# Varying an antibody interface against a Rho-binding antiterminator

The target was the Rho-binding antiterminator from Chitinophaga.

Target sequence: MNNSKITYTPIDCNYYDRLEAWATGQILCHIIFKSTPLQGDLSTYDGYIKNLFTINGEEFMELDNGRHLRLDQLVSVNGIALVQNQCKI

Starting antibody Fv, numbered sequentially along each chain: VH: QVQLVQSGAEVKKPGASVKVSCKASGYWFTQYVMNWMRQAPGQGLEWMGWILHDIGRTKYADKFQGRVTFTLDTSISTAYMELSRLRSDDTAVYYCARLQGRTRAFLYWGQGTLVTVSS VL: DVVMTQSPLSLPVTLGQPASISCRSSQSLLTESGPQFLHWYLQKPGQSPQLLIYKVSNRASGVPDRFSGSGSGTDFTLKISRVEAEDVGVYYCMQKSATSATFGQGTKLEIK

Modelled complex:
Amino acid sequence: MNNSKITYTPIDCNYYDRLEAWATGQILCHIIFKSTPLQGDLSTYDGYIKNLFTINGEEFMELDNGRHLRLDQLVSVNGIALVQNQCKI
Amino acid sequence: QVQLVQSGAEVKKPGASVKVSCKASGYWFTQYVMNWMRQAPGQGLEWMGWILHDIGRTKYADKFQGRVTFTLDTSISTAYMELSRLRSDDTAVYYCARLQGRTRAFLYWGQGTLVTVSS
Amino acid sequence: DVVMTQSPLSLPVTLGQPASISCRSSQSLLTESGPQFLHWYLQKPGQSPQLLIYKVSNRASGVPDRFSGSGSGTDFTLKISRVEAEDVGVYYCMQKSATSATFGQGTKLEIK
Repeated sequence: MNNSKITYTPIDCNYYDRLEAWATGQILCHIIFKSTPLQGDLSTYDGYIKNLFTINGEEFMELDNGRHLRLDQLVSVNGIALVQNQCKI
Repeated sequence: QVQLVQSGAEVKKPGASVKVSCKASGYWFTQYVMNWMRQAPGQGLEWMGWILHDIGRTKYADKFQGRVTFTLDTSISTAYMELSRLRSDDTAVYYCARLQGRTRAFLYWGQGTLVTVSS
Repeated sequence: DVVMTQSPLSLPVTLGQPASISCRSSQSLLTESGPQFLHWYLQKPGQSPQLLIYKVSNRASGVPDRFSGSGSGTDFTLKISRVEAEDVGVYYCMQKSATSATFGQGTKLEIK
């Protein structure tokens, strides 16, 4: 099992809800992300979030081109910057 | 905290339409999926569909396709469910519920709106 | 479309005794690498449904530890280790796909 060098901290619940809504509605997303968590070059992708999933406590999105991003790689989606927060269920 | 407050009970005749409102209070940020369910007297919960807040895109359960319409008024943080061509078996309590994306569970529920369809 | 089947539909229980509710799906809820979106709700008399257990086995905030969920694939179980008077109501399992949801028929728990 491959572990990231950077420990994952879950993103804000309301931000996650926003991603889920975009995936559910098949909304075209403009995604800005880093190549690795914490550092790396910025990249962009225009397409659809196919799925959101969790492996070993880490949260990911699957894009329609098959790429996976850990959610803390995100900088923004559709102009809305990633928010770090806590929520309760 | 998020609260969902629905409109009051309605009595309708067969063939009429009903429109139920669901107003969000607390922190309302424009990005969630509002779901609608119903529950006939003495029966179980039945999912009716959802509406996306941002663009009003909808999905309706097959049973209700063609008779139900979900709409939004974002200026007052309110979702609406309209059911047309009512029949007596549409008598039910209607619920709105907000999906939590991380769990895909309905965490927040409205108090319910009783709609009675009788001649 | 996924059909969810609960048993029993009526569950009279002596106060302080354990209870168990079964939920079966017509299709496997296993996902390639993610959780199974199988949830349990409790609807107490005169109230709206409330989330009890999410993703098979996780208790929602404020839910007592006498409630537990288990299962995988097509077979899921809700257990109450010791039934209390406040546990009376109708229990629903629900599966959520990306775009739709299906509830079981409900299990009415009563104190006998």

Every structure here was modelled, and every verdict on binding was a prediction rather than a measurement.

## Heavy CDR3 and light CDR1

The first mutant carried heavy G101Y, which I'd call a loss for predicted binding against the starting design, the initial reference. In heavy CDR3, the glycine's backbone had formed a hydrogen bond with D17 on a target helix. With tyrosine, the antibody could not be placed reliably, which suggested that a ring was hard to fit where the loop ran so close to the target.

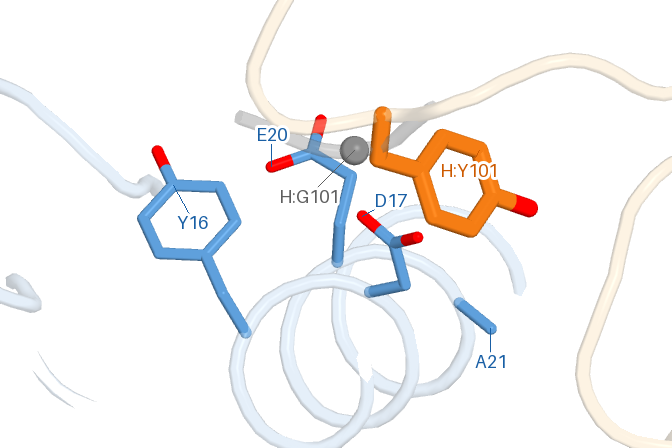
Heavy G101Y near target Y16, D17, E20 and A21, with the old residue in gray, the new side chain in orange and target residues in blue. Each close-up shows one of several predicted models, with close polar atoms joined by dashes; some don't hold up in repeat predictions, and the text doesn't count them.

Following heavy G101M, the antibody was expected to bind far less tightly. The glycine's backbone bond to target D17 again gave way to an uncertain model. Methionine is flexible, but flexibility apparently did not make a long side chain acceptable here, and the reference stood.

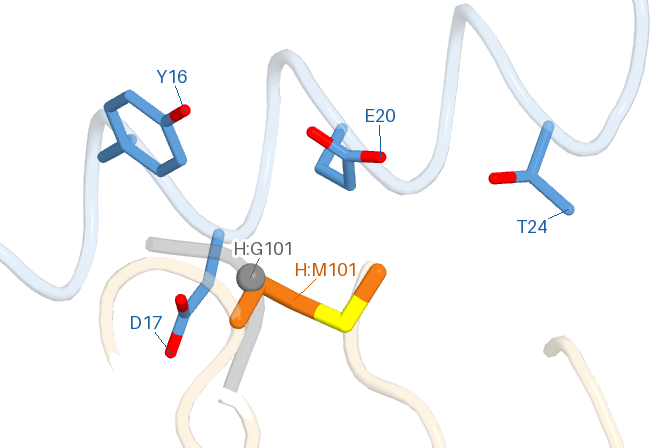
Heavy G101M beside target Y16, D17, E20 and T24.

Light S33Y, in CDR1, left the predicted hold on the target tighter. Serine had touched only target I55, whereas tyrosine lay against F53, I55 and H68 on the target's strands. Elsewhere, heavy R102 gained contact with target I89. A broad ring probably covered this aromatic and nonpolar patch better than a small polar group could. This mutant became the reference.

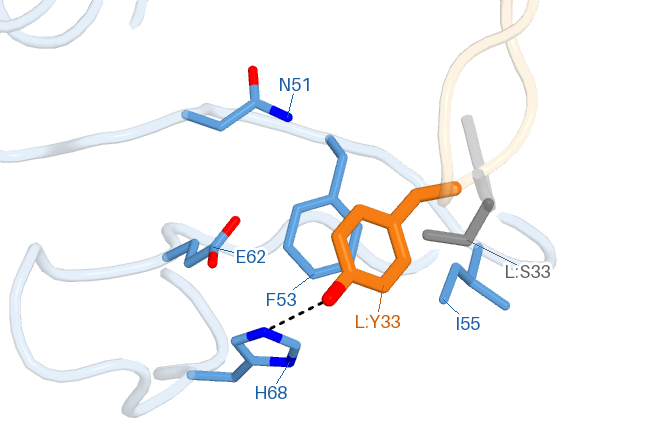
Light S33Y among target N51, F53, I55, E62 and H68.

The heavy G101S mutant showed better computed binding and was carried forward. Serine still hydrogen-bonded to target D17 and also rested against target C13. Heavy Y32 gained a hydrogen bond to target N14, while heavy R102, heavy T103 and light Y54 all lost contact with target I89. Serine seemed small enough to fit beside the helix while offering more surface than glycine.

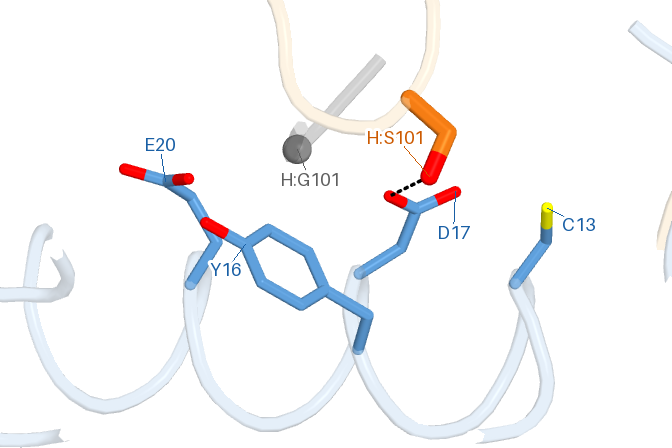
Heavy G101S with target C13, Y16, D17 and E20.

I'd call heavy S101R a large predicted loss against this new reference. The serine's contacts with target C13 and D17 were exchanged for a complex with no dependable arrangement. A positive charge might look attractive beside an aspartate, but arginine's length probably outweighed that attraction. Serine stayed.

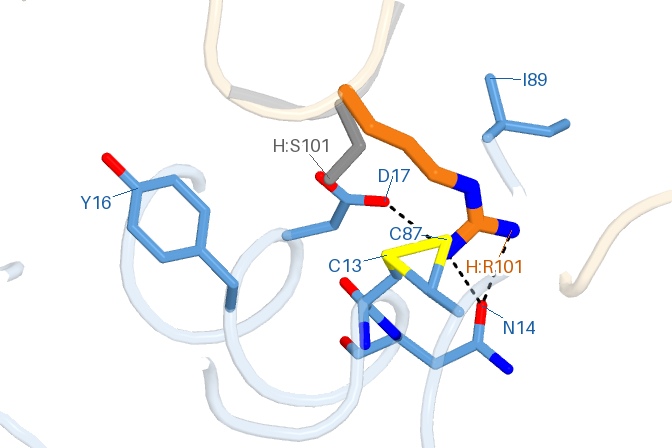
Heavy S101R near target C13, N14, Y16 and D17.

After heavy R102Y, the antibody was predicted to bind much less tightly. The arginine had done three jobs: it hydrogen-bonded to the backbone of target I11, leaned on target Y16 and formed a salt bridge with target E59. The mutant gave no trustworthy structure, but a neutral ring could not have supplied that charge pairing. The replacement was dropped.

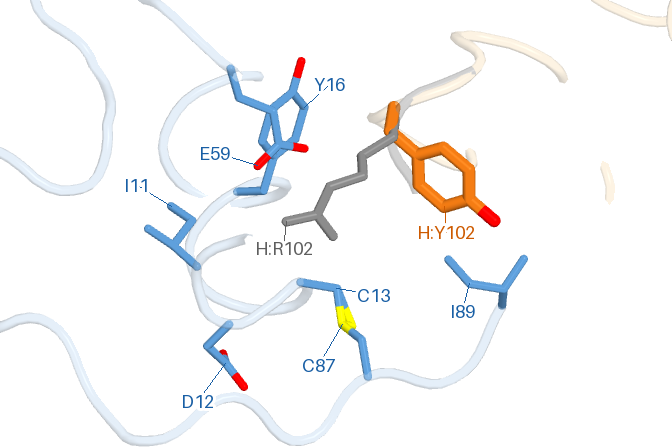
Heavy R102Y with target I11, C13, Y16 and E59.

## Heavy CDR2 and the target helix

Heavy L52V + heavy S101R left the modelled hold far looser, and neither was kept. Leucine, in CDR2, had touched target A21 and I27, while the shorter valine reached only A21. The new arginine lay against target C13 and D17 and replaced serine's hydrogen bond to D17 with a salt bridge, but heavy R98 lost its own bridge to that residue. One charge pair had thus merely replaced another. Heavy S101R had been very costly alone, so the valine's share remained unclear.

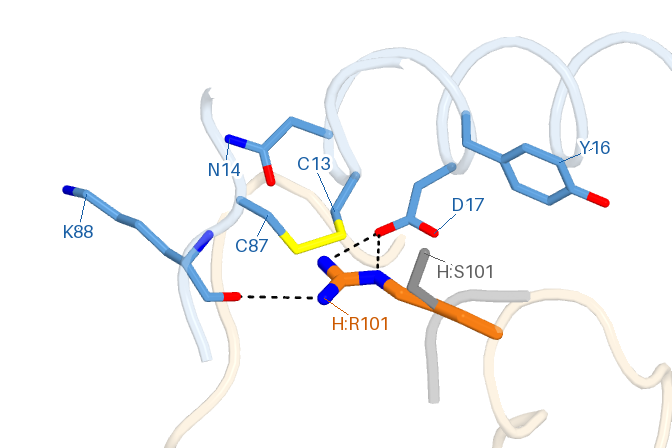
Heavy S101R in the double mutant, near target C13, N14, Y16 and D17.

The heavy L52K mutant showed far poorer predicted binding and was set aside. Leucine had met the nonpolar side chains of target A21 and I27, whereas the lysine model was too uncertain to assign contacts. A likely explanation was the cost of bringing a charge onto a hydrophobic patch.

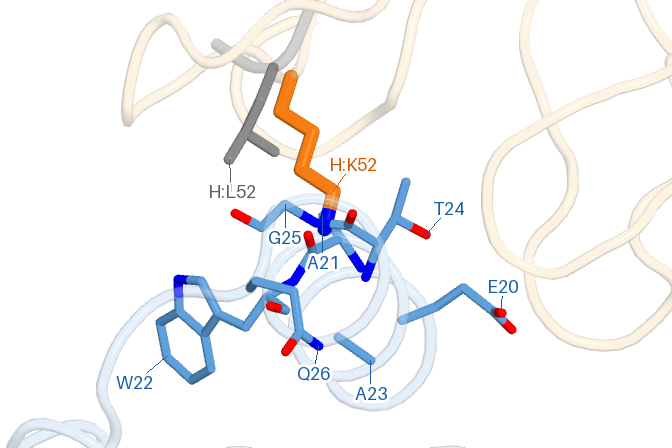
Heavy L52K laid onto the reference pose, beside target A21, W22, T24 and Q26.

## The light loops and heavy CDR3

I'd rate light G34K a major setback for computed binding. This CDR1 glycine had only grazed target T54, yet lysine left the complex without a reliable geometry. So faint a contact did not explain the result. The loop may have needed glycine's small size or backbone freedom, and the reference retained it.

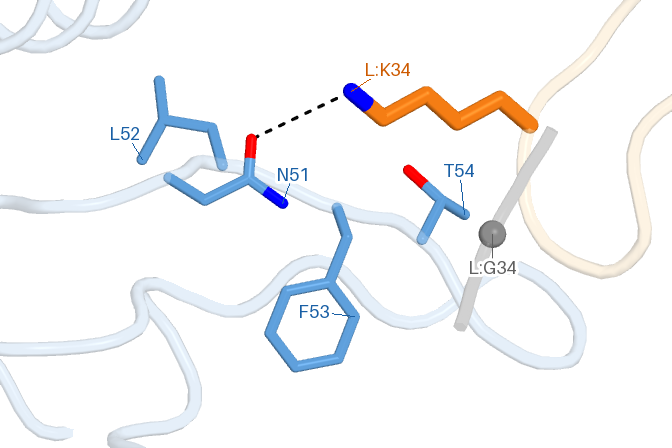
Light G34K next to target N51, L52, F53 and T54.

Following heavy L107A, the antibody was expected to bind less tightly, so leucine remained. Neither residue at this CDR3 position touched the target consistently, and the only change noted was an added contact between heavy V33 and target T24. The contacts did not account for the loss, although leucine may have helped support the loop.

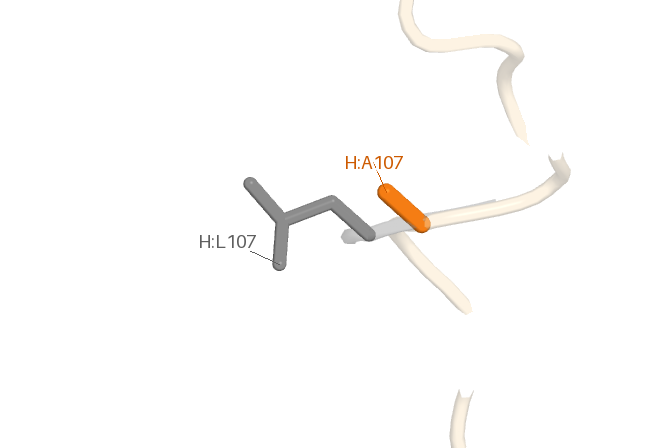
Heavy L107A, with no target residue close enough to be drawn.

Heavy R102M made the predicted grip far looser and was not adopted. Arginine's links to target I11, Y16 and E59 gave way to another poorly defined complex. Methionine has a long, flexible chain but lacks the charged, hydrogen-bonding tip, which suggested that length alone was not enough here.

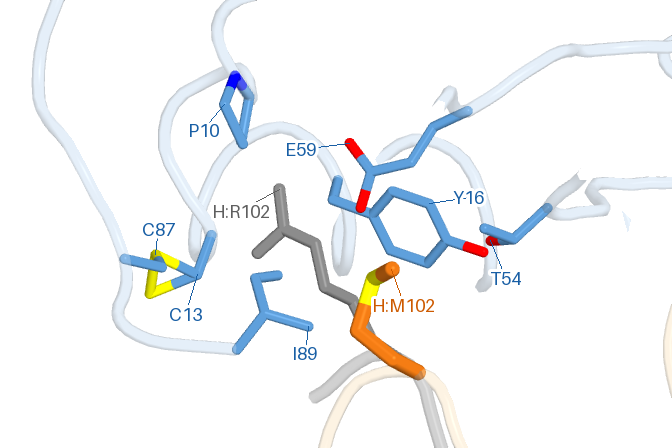
Heavy R102M near target P10, C13, Y16 and E59.

The heavy Q31I + light A98I mutant showed much better predicted binding and became the reference. In heavy CDR1, isoleucine lay against target R18, as glutamine had. In light CDR3, isoleucine kept the backbone hydrogen bond to target T24 and added contact with target A23. Heavy R104 also settled against target E20. Extra nonpolar surface along the helix plausibly helped, but neither replacement was tried alone, so the credit belonged to the pair.

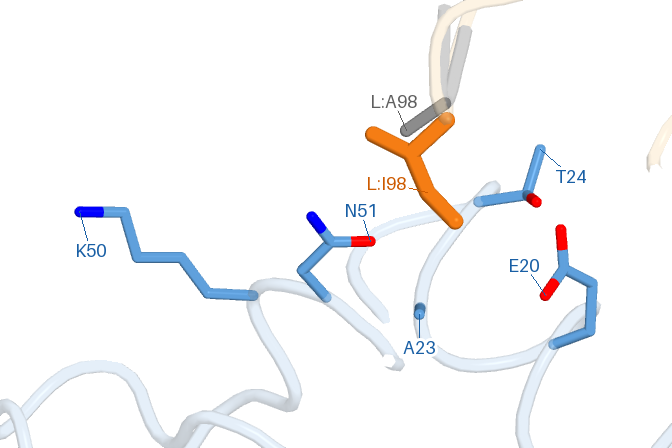
Light A98I in the double mutant, with target E20, A23, T24, K50 and N51.

I'd call heavy S101D + light I98L a loss for modelled binding, and both were discarded. Aspartate still touched target C13, but it put a negative charge close to target D17, where serine had offered a hydrogen bond. Leucine kept the isoleucine's contacts and added packing against target T24, while heavy R57 lost touch with target I27. Charge repulsion was a plausible cause, though the paired replacements could not prove it.

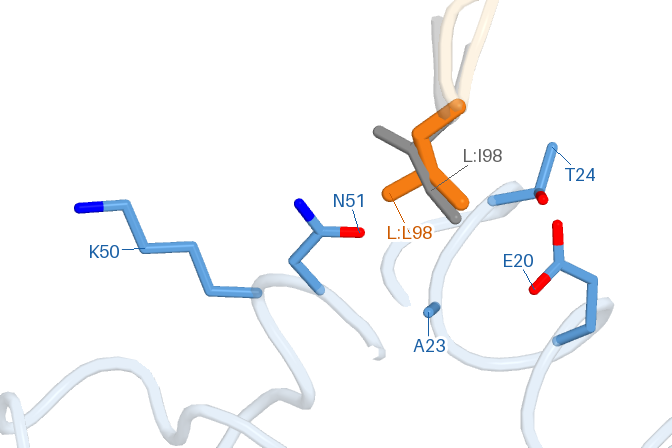
Light I98L in the double mutant, with target E20, A23, T24, K50 and N51.

With heavy R102S, the antibody was predicted to bind less tightly. Serine made no lasting contact, giving up the arginine's links to target I11, Y16 and E59. Its neighbor, heavy S101, gained contacts with target Y16, D17 and E20. That partial compensation might explain why serine cost less than tyrosine or methionine had against their reference. Arginine was retained.

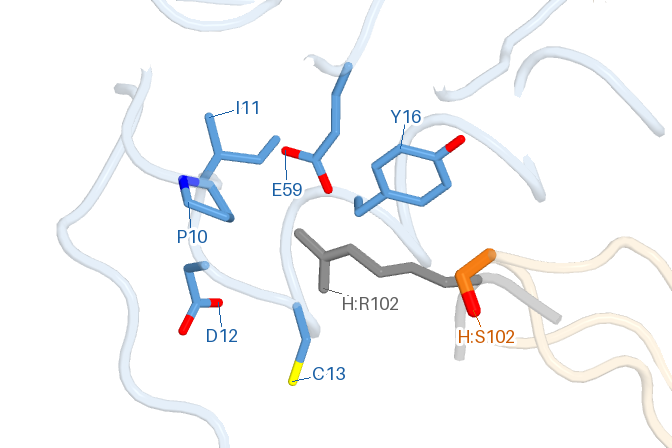
Heavy R102S beside target I11, D12, Y16 and E59.

## Along the target's strands

Light P35E, in CDR1, left the computed hold tighter and was taken into the reference. Proline had only brushed target T54, whereas glutamate hydrogen-bonded to that residue's backbone and lay against target F53. Light Y33 traded its contact with target I55 for packing and a hydrogen bond with target E62. These gains apparently outweighed a new close approach between two negative charges, light E32 and target E62.

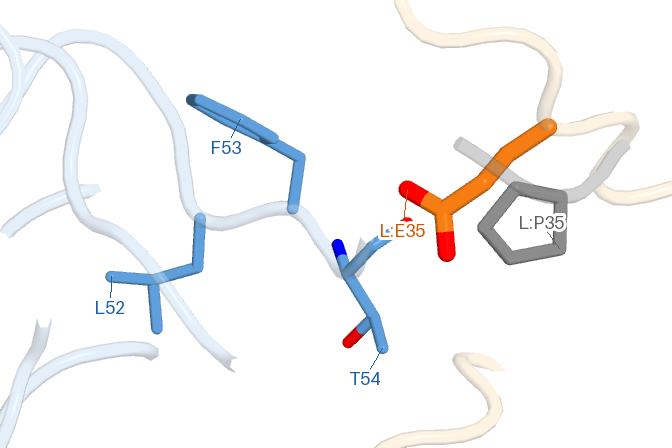
Light P35E alongside target L52, F53 and T54.

The heavy R104Y mutant showed poorer predicted binding, leaving the reference unchanged. Tyrosine still lay against target E20, but it lost this CDR3 arginine's salt bridge to E20 and its hydrogen bonds to target N51 and the target L52 backbone. Heavy W50, heavy R57 and light Y33 each lost some packing, although heavy R102 gained some with target E59. The ring seemed unable to replace a polar network spanning helix and strand.

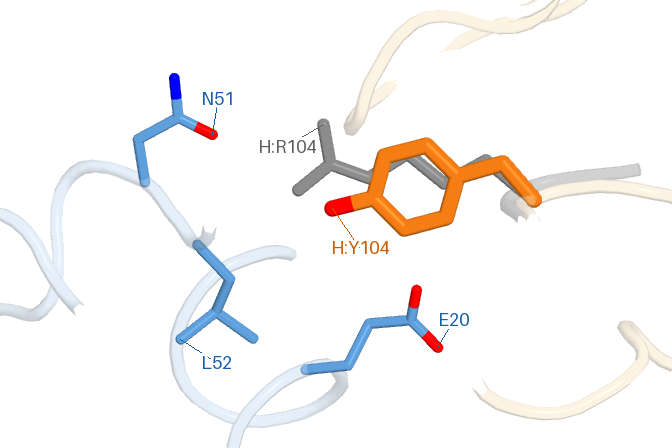
Heavy R104Y with target E20, N51 and L52.

## The whole interface

The best design overall carried heavy Q31I + heavy G101S + light S33Y + light P35E + light A98I, and it was predicted to bind far better than the start, with a confidently modelled interface.

Final sequence: VH: QVQLVQSGAEVKKPGASVKVSCKASGYWFTIYVMNWMRQAPGQGLEWMGWILHDIGRTKYADKFQGRVTFTLDTSISTAYMELSRLRSDDTAVYYCARLQSRTRAFLYWGQGTLVTVSS VL: DVVMTQSPLSLPVTLGQPASISCRSSQSLLTEYGEQFLHWYLQKPGQSPQLLIYKVSNRASGVPDRFSGSGSGTDFTLKISRVEAEDVGVYYCMQKSITSATFGQGTKLEIK

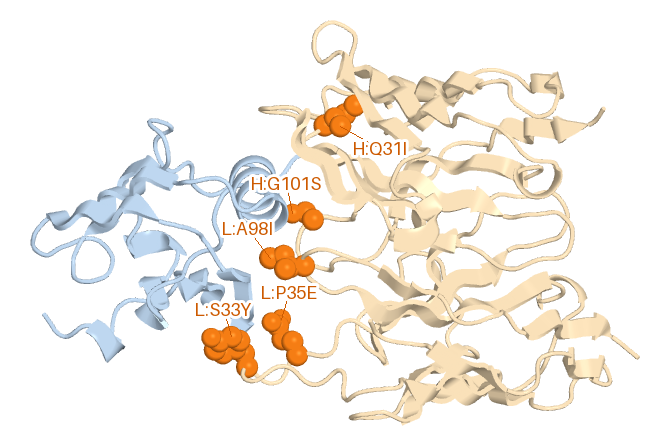
The whole final complex, with the target in pale blue, the antibody in pale orange and side chains that differ from the start as orange spheres.

The predictions favored arginines facing the target's acidic residues: heavy R98 at D17, heavy R102 at E59 and heavy R104 at E20. Heavy position 101 did best with a small, uncharged hydrogen bonder, serine. Nonpolar heavy V33, W50, L52 and I55 covered the target around A21, T24 and I27, although only position 52 was varied.

On the light chain, the models preferred tyrosine at 33 against target F53 and H68, glycine at 34, and glutamate at 35 to reach the target T54 backbone. Isoleucines at light 98 and heavy 31 were favored as a pair.

The predictions argued against large side chains at heavy 101, and probably acidic ones too. They also disfavored lysine at heavy 52 or light 34, trimming heavy L107 to alanine, and giving up the arginine at heavy 102 or 104.